# Fitting a helical minibinder to mouse glutathione-specific gamma-glutamylcyclotransferase 1

A leucine surrounded by charged neighbours lay at the centre of this site on mouse glutathione-specific gamma-glutamylcyclotransferase 1. A 63-residue minibinder rested across it, and a script made substitutions in that binder, each mutant being compared with the running best. All structures were predictions, and every binding verdict was computed from them rather than measured.

Target sequence: MKQESASQSTPPPSLSPAPSSAQPSWGDGDPQALWIFGYGSLVWKPDFAYSDSRVGFVRGYSRRFWQGDTFHRGSDKMPGRVVTLLEDREGCTWGVAYQVRGEQVNEALKYLNVREAVLGGYDTKEVTFYPQDTPDQPLTALAYVATPQNPGYLGPAPEEVIATQILACRGFSGHNLEYLLRLADFMQLCGPQAQDEHLEAIVDAVGTLLPCSYLPEQPLALT

Starting binder: MDDEDIKELFELFMMLLDYRGRKIYRSLPEEDREEFARENSEFTSNLRSSFYRAYNEARRRRR

Here is the predicted structure of the unmutated complex.
Amino acid sequence: MKQESASQSTPPPSLSPAPSSAQPSWGDGDPQALWIFGYGSLVWKPDFAYSDSRVGFVRGYSRRFWQGDTFHRGSDKMPGRVVTLLEDREGCTWGVAYQVRGEQVNEALKYLNVREAVLGGYDTKEVTFYPQDTPDQPLTALAYVATPQNPGYLGPAPEEVIATQILACRGFSGHNLEYLLRLADFMQLCGPQAQDEHLEAIVDAVGTLLPCSYLPEQPLALT
Amino acid sequence: MDDEDIKELFELFMMLLDYRGRKIYRSLPEEDREEFARENSEFTSNLRSSFYRAYNEARRRRR
């Protein structure tokens, strides 16, 4: 997937330190490489050039649809629900780490910082990323995490309430339901070890709210 | 809700059906998978055909 319509339009002043030689490089040997961890829309729509990508997970974080979005997936009157990470000692969050190098580093950070300028209230976190295929060779990656101080933070809610909000919201990037389903598709591709109960509960609630009788037979559900 | 919104929501609904279909497929015994996949594909194809026929007819009538 080369590039889908991005949500950002105006680059902010760069806040990143930028020297590529300062970036951690766990096991790849390139001091100019930066790894960026995507756990929301970046898993299917990075919208920046990258030289490598790895499916895997970070420990110590849980993914939650507790961040609001009044531009890409909702509006001021009807904020959409998108994901952020919460520190959770028992948590595990699957996503994609993207490697950027050289000129790609500044372009990727500019793209991500434009998103920060539009939304506000994101922290930059260094996270330890474990590639699915080589979990004994972890990487240090950069993640953008919305905090409770973010003006769009909506906080916890029951998954059926989140599902109702997702079904009602549309923004510049399209329907909030697309965001949910793209992420759910990614999680299916990761396999059963990537199970995300919060995400699955929201998808199940959406299915209950949209009567879906495509299933010709449900004997498995009875076992 | 305009025509493009209706089409977008339909395609998202189909995406949800595909997600659920893959969950069912993976949970089936191997010997049942080919028949399920065929029936599910026919179901989704018929649903898509029925939607777009009605969708295109409704647009034509707005003229």
């Amino acid at each position: 997937m080369k590039q889908e319509s991005a949500s950002q339009s105006t680059p902010p002043p760069s806040l990143s330190p930028a020297p590529s030689s300062a970036q951690p490089s766990w096991g790849d040997g390139d001091p100019q490489a930066l790894w960026i961890f995507g756990y929301g829309s970046l898993v299917w729509k990075p919208d920046f050039a990258y030289s490598d990508s790895r499916v895997g997970f970070v420990r110590g974080y849980s993914r939650r649809f507790w961040q609001g979005d009044t531009f890409h997936r909702g509006s001021d009157k009807m904020p959409g629900r998108v994901v952020t990470l919460l520190e959770d000692r028992e948590g595990c969050t699957w996503g994609v780490a993207y490697q950027v190098r050289g000129e790609q580093v500044n372009e990727a950070l500019k793209y991500l910082n434009v998103r920060e300028a539009v939304l506000g209230g994101y922290d930059t976190k260094e996270v330890t990323f474990y590639p699915q295929d080589t979990p004994d060779q972890p990487l240090t990656a950069l993640a953008y995490v919305a905090t409770p101080q973010n003006p769009g933070y909506l906080g916890p809610a029951p998954e059926e309430v989140i599902a109702t909000q997702i079904l009602a919201c549309r923004g510049f990037s399209g329907h909030n339901l697309e965001y949910l389903l793209r992420l759910a598709d990614f999680m299916q591709l990761c396999g059963p070890q990537a199970q995300d109960e919060h995400l699955e509960a929201i998808v199940d609630a959406v299915g209950t709210l949209l009567p879906c009788s495509y299933l010709p037979e449900q004997p498995l559900a009875l076992t | 809700m305009d025509d493009e919104d209706i089409k977008e929501l339909f395609e998202l609904f189909m995406m949800l059906l595909d997600y659920r279909g893959r969950k069912i497929y993976r949970s089936l015994p191997e010997e049942d998978r080919e028949e399920f996949a065929r029936e599910n594909s026919e179901f989704t194809s018929n649903l898509r055909s029925s939607f777009y026929r009605a969708y295109n007819e409704a647009r034509r009538r707005r003229r």

Residues numbered up to 63 below are the binder's, and higher numbers are the target's. At the start, the binder's first helix covered that central leucine, L181, with M15 and L16. Toward one end, D5 and E8 formed salt bridges with the target's R170. Toward the other, Y19 lay against A184, Q188 and V203, and R22 paired with D185.

## The middle of the first helix

The first mutant, Y19S with S27L, was predicted to reduce affinity greatly. S27 had made no lasting contact, whereas Y19 had covered a partly hydrophobic patch. Shrinking that ring to a small polar serine was the likelier cause, but the substitutions came together, and the mutant could not be placed reliably on the target.

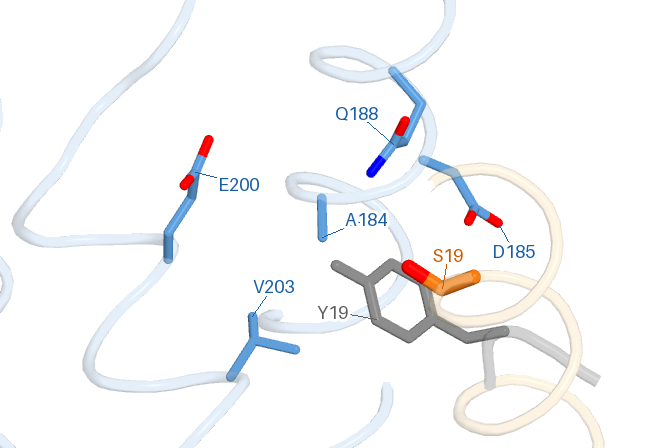
Y19S near A184, Q188 and V203, with the old side chain in gray, the new one in orange and target residues in blue. In every panel, a dashed line is a polar contact in that particular model; the discussion ignores those that don't recur across predictions.

Given L17W and G21L, the binder was expected to bind worse. Both positions had been free of the target; now W17 touched L215 and L220, and L21 touched P219, L220 and A221. The binder also moved and lost the D5 salt bridge to R170, so the new contacts may have come at the expense of the original fit.

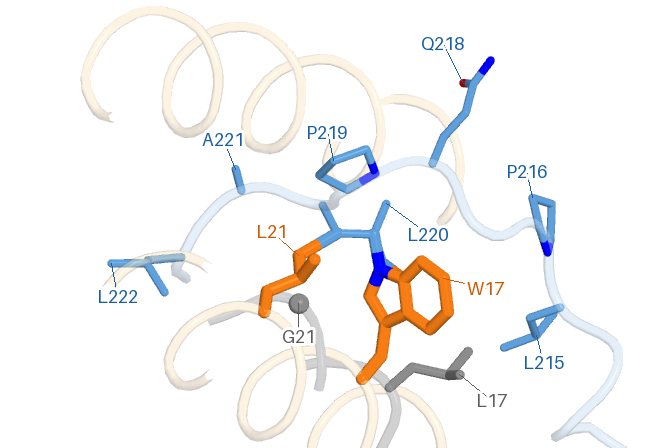
G21L and L17W beside the target's L215, P219, L220 and A221.

For G21F with L28F, the computed verdict was detrimental. Neither position engaged the target before or after, although the binder moved and brought F13, L16 and L17 against L222. The contacts did not explain the loss.

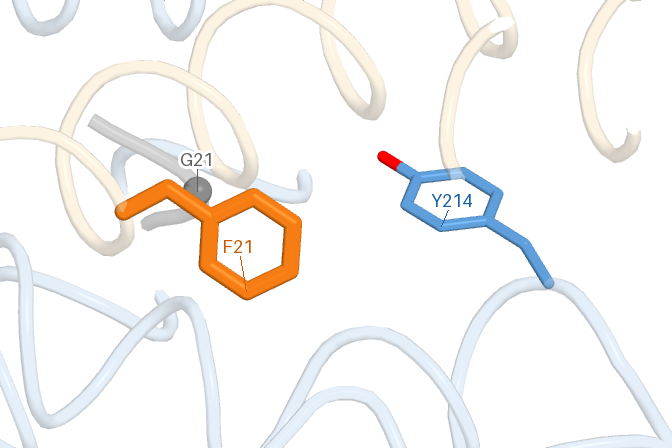
G21F with the target's Y214.

## Facing the target's C-terminal loop

D5Y with L16Y left the modelled hold tighter than in the running best, and both were carried forward. Position 5 gave up its salt bridge to R170 and found no replacement. Position 16 left L181 and reached V206, G207, L210 and C212, while the binder resettled with F13 against L215. The longer aromatic side chain plausibly suited this mostly nonpolar junction of helix and loop, though neither substitution was tested alone.

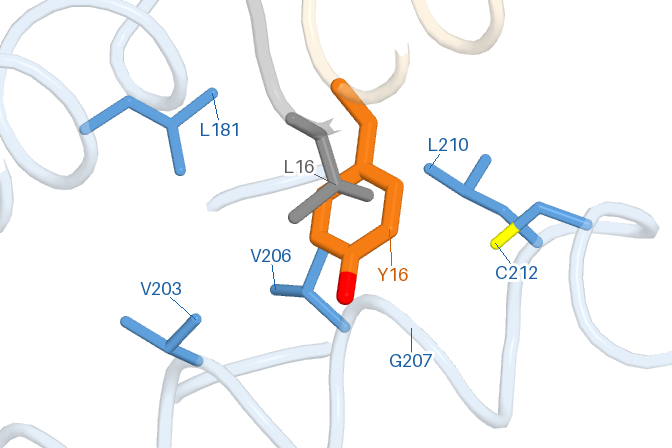
L16Y among the target's L181, V206, G207, L210 and C212.

According to the model, I24Q probably did not alter affinity. The isoleucine had touched Q218 and the glutamine found no regular partner, while F13 and F43 picked up Y214. The Q218 contact seemed dispensable, and the running best stayed unchanged.

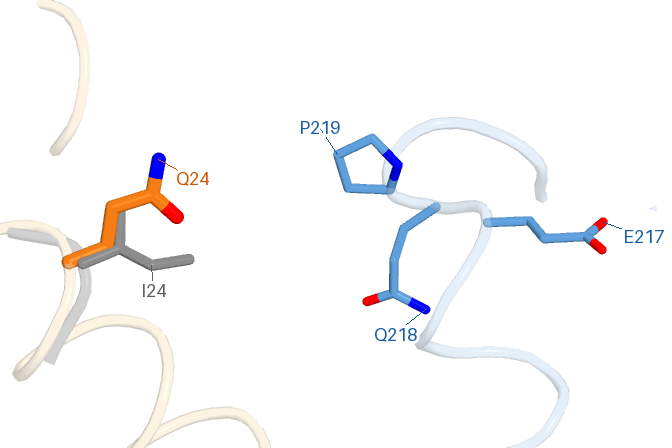
I24Q near the target's E217, Q218 and P219.

In the L9I mutant, predicted binding was about as strong as in the running best, so it was not kept. L9 had by now lost touch with the target, and isoleucine met S213, Y214 and L215 as the binder moved. However, F13 and Y16 both lost C212, suggesting an even trade.

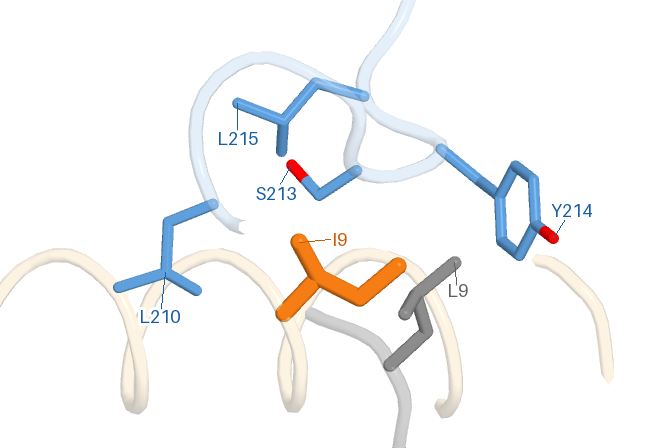
L9I beside the target's S213, Y214 and L215.

L9M with A54E was an affinity-enhancing change in the prediction and became the running best. The flexible methionine reached P211, where leucine had reached nothing. F10 gained Y214, while F13 and Y16 left C212. Position 54, on the second helix, stayed clear of the target, so methionine offered the more visible explanation, but the credit belonged to the pair.

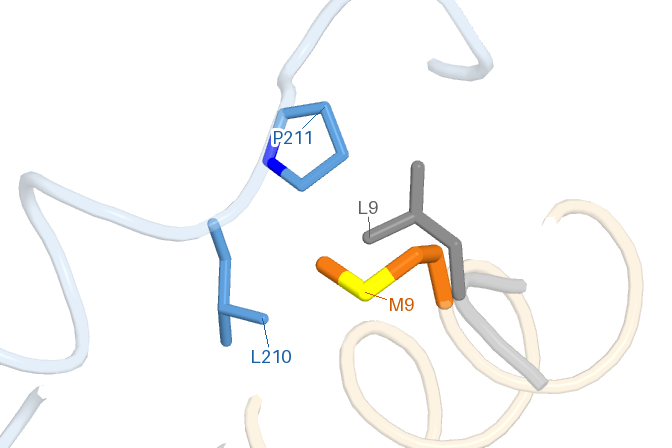
L9M next to the target's L210 and P211.

## Around the target's central helix

With G21W, the binder was predicted to bind far worse. Glycine had touched nothing, and tryptophan reached L220, but the binder's R26 lost its contacts with D185 and Q188, and M9 lost P211. Leucine and phenylalanine here had also appeared in losing mutants. This single substitution suggested that bulk at position 21 disturbed the way the helix sat.

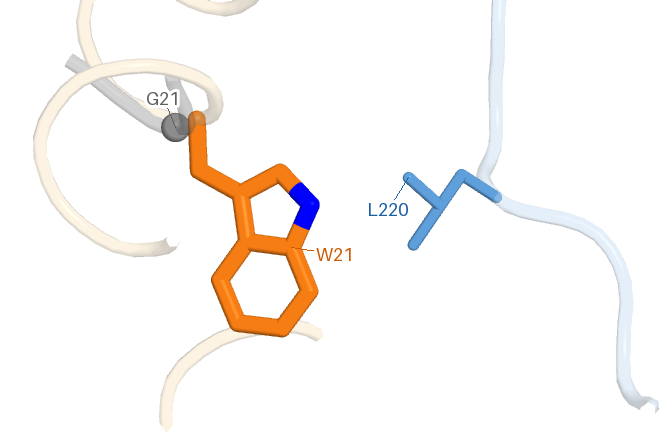
G21W with the target's L220.

The computed verdict on M15Y with Y19L was strongly detrimental. M15 had covered L177, E178 and L181, and Y19 had covered L181, A184, D185 and V203. The binder now adopted a different placement, with Y15 off the target and L19 touching only D185. Changing both residues over L181 apparently undid the hydrophobic centre of the interface.

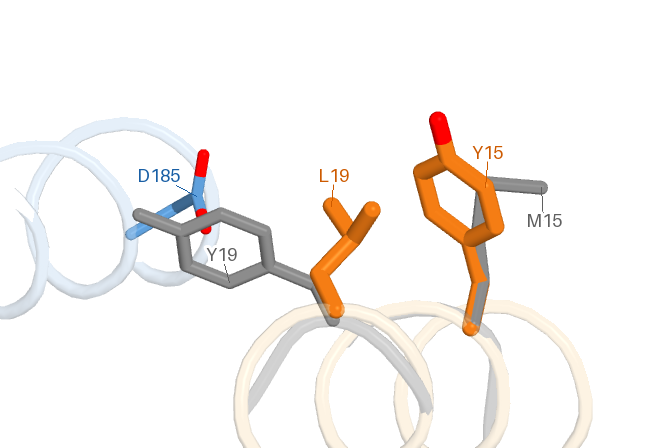
Y19L and M15Y with the target's D185, the old binder overlaid on the new pose.

K23Q left the predicted hold about as it was and was not adopted. Glutamine, like lysine, leaned on Q188 and made a backbone hydrogen bond to it, an interaction that needs no particular side chain. Elsewhere, R20 gained a salt bridge to D204 and M9 lost P211.

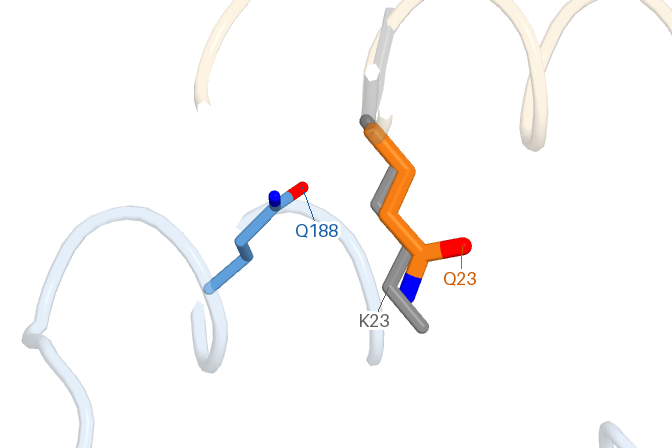
K23Q beside the target's Q188.

## Between the target's helices and loop

F13Y with M15Y probably left affinity unchanged, the model indicated, and the pair was set aside. F13 had touched only L215; tyrosine added L210, Y214 and a hydrogen bond to the P211 backbone. Y15 kept L181 but exchanged L177 and E178 for R182 and a hydrogen bond to D185, while Y19 lost L181 and D185. Gains and losses may have cancelled.

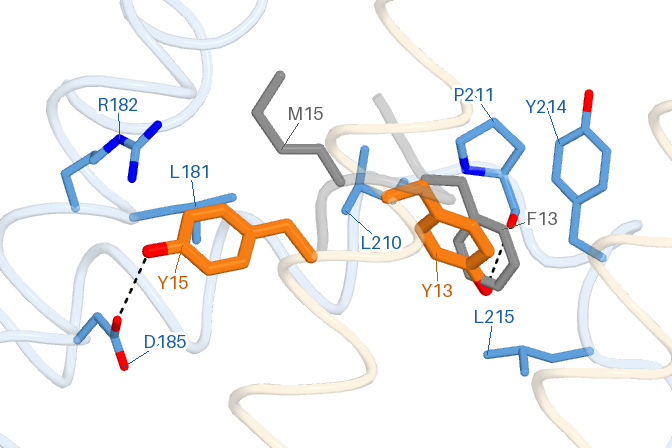
F13Y and M15Y with the target's L181, R182, D185, P211 and Y214.

In the mutant carrying Y5D and Y16L, modelled binding was weaker than in the running best. These reversions restored the salt bridge from position 5 to R170 and drew position 16 back from G207 and L210 to L181. The tyrosine pair had now been preferred in two backgrounds, suggesting that the reach of Y16 was worth more than that charge pair.

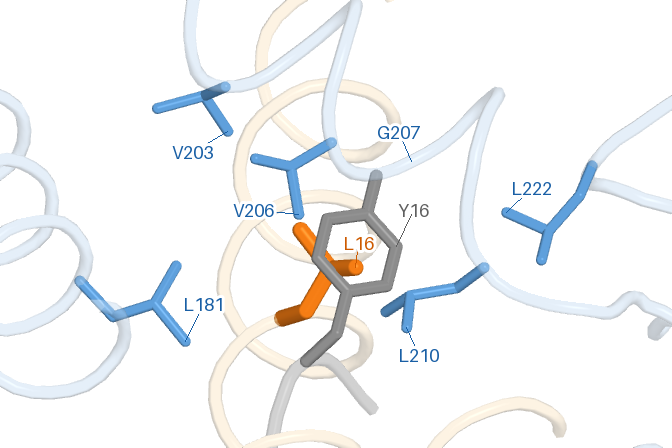
Y16L among the target's L181, G207 and L210.

K23R was computed to be affinity-neutral and was not retained. Arginine preserved the positive charge, the contact with Q188 and the backbone hydrogen bond to it. Long polar side chains appeared interchangeable here.

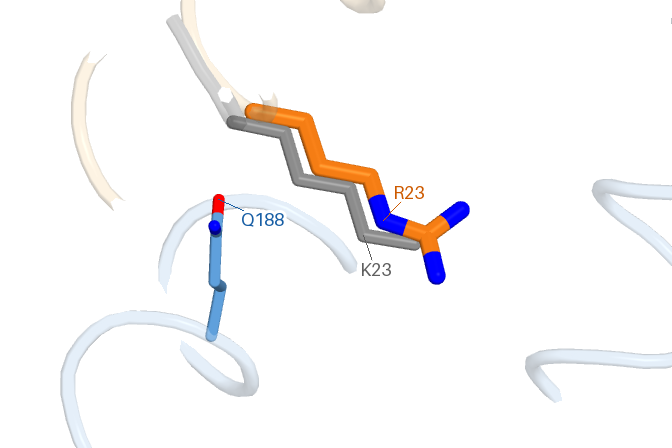
K23R beside the target's Q188.

Given M14L and Y19L, the binder was expected to bind no differently, and the running best stood. Position 14 remained away from the target. L19 lost V203 but kept L181, A184 and D185, and made a backbone hydrogen bond to Q188. Leucine could therefore serve here with M15 present, which suggested that its earlier loss depended on the pairing with M15Y.

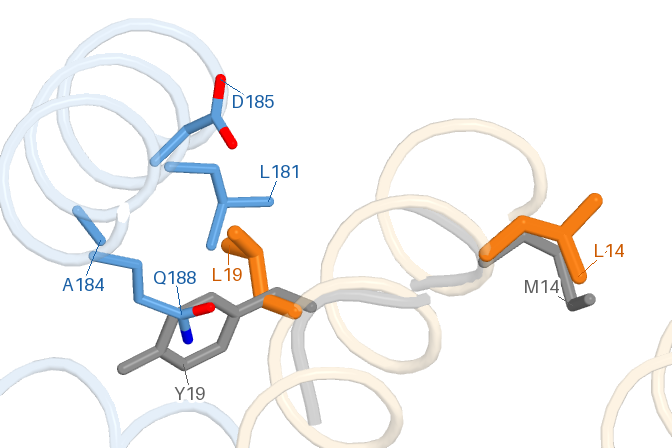
Y19L and M14L with the target's L181, A184, D185 and Q188, the old binder overlaid on the new pose.

For F13E with Y19M, the predicted effect was inconsequential, and neither was kept. Glutamate traded L215 for L210, S213 and Y214, hydrogen bonding with the last two. Methionine covered much of the tyrosine's patch, losing V203 and adding Q188. A sizeable hydrophobic side chain seemed to matter more at position 19 than the ring itself.

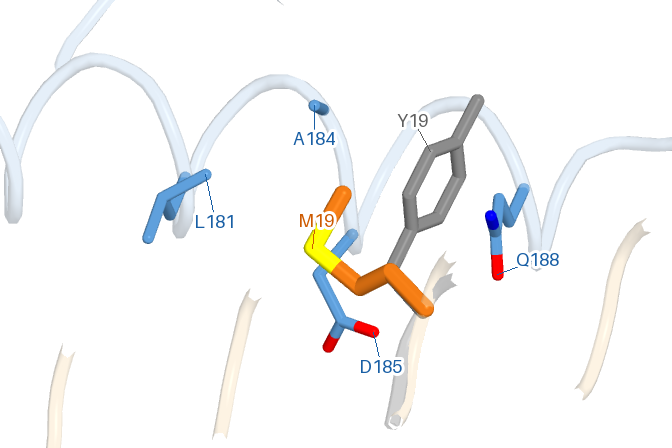
Y19M with the target's L181, A184, D185 and Q188, the old binder overlaid on the new pose.

F13Y alone left the modelled hold slightly tighter and was carried forward. Where phenylalanine had rested on L215, tyrosine lay against C212 and hydrogen bonded to the Y214 backbone. Loops often leave backbone groups available, so the added hydroxyl plausibly accounted for the small gain.

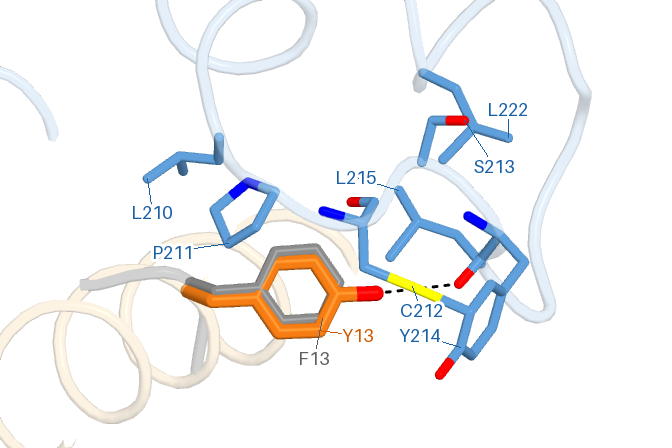
F13Y beside the target's C212, Y214 and L215.

## The interface as a whole

That mutant was the overall best. It carried D5Y, L9M, F13Y, L16Y and A54E, had a confidently modelled interface, and was predicted to bind far better than the starting design.

Final binder: MDDEYIKEMFELYMMYLDYRGRKIYRSLPEEDREEFARENSEFTSNLRSSFYREYNEARRRRR

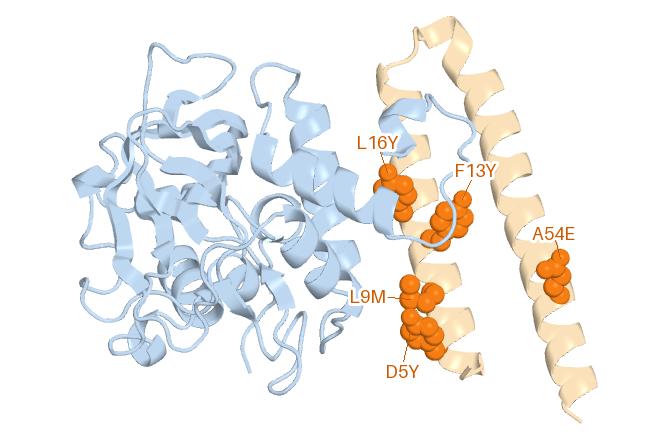
The final complex, with the target in pale blue, the binder in pale orange and side chains that differ from the start as orange spheres.

The predictions favored a hydrophobic stripe along the binder's first helix: L12 against the target's H175 and L177, M15 across L177, E178 and L181, and Y19 over L181, A184 and V203. Leucine or methionine could stand in at position 19 in mutants that kept M15. Toward the target's loop, they favored tyrosine at 16 to reach G207 and L210 and, slightly, tyrosine at 13 to bond with the backbone. The benefit of Y16 was seen only together with Y5, and that of M9 only with E54.

Polar residues framed the stripe, with an acidic E8 facing R170 and basic R22 and R26 facing D185, while position 23 accepted lysine, arginine or glutamine beside Q188. The changes to avoid, by these predictions, were a bulky residue at position 21, serine at 19 (tried only with S27L), and M15Y combined with Y19L.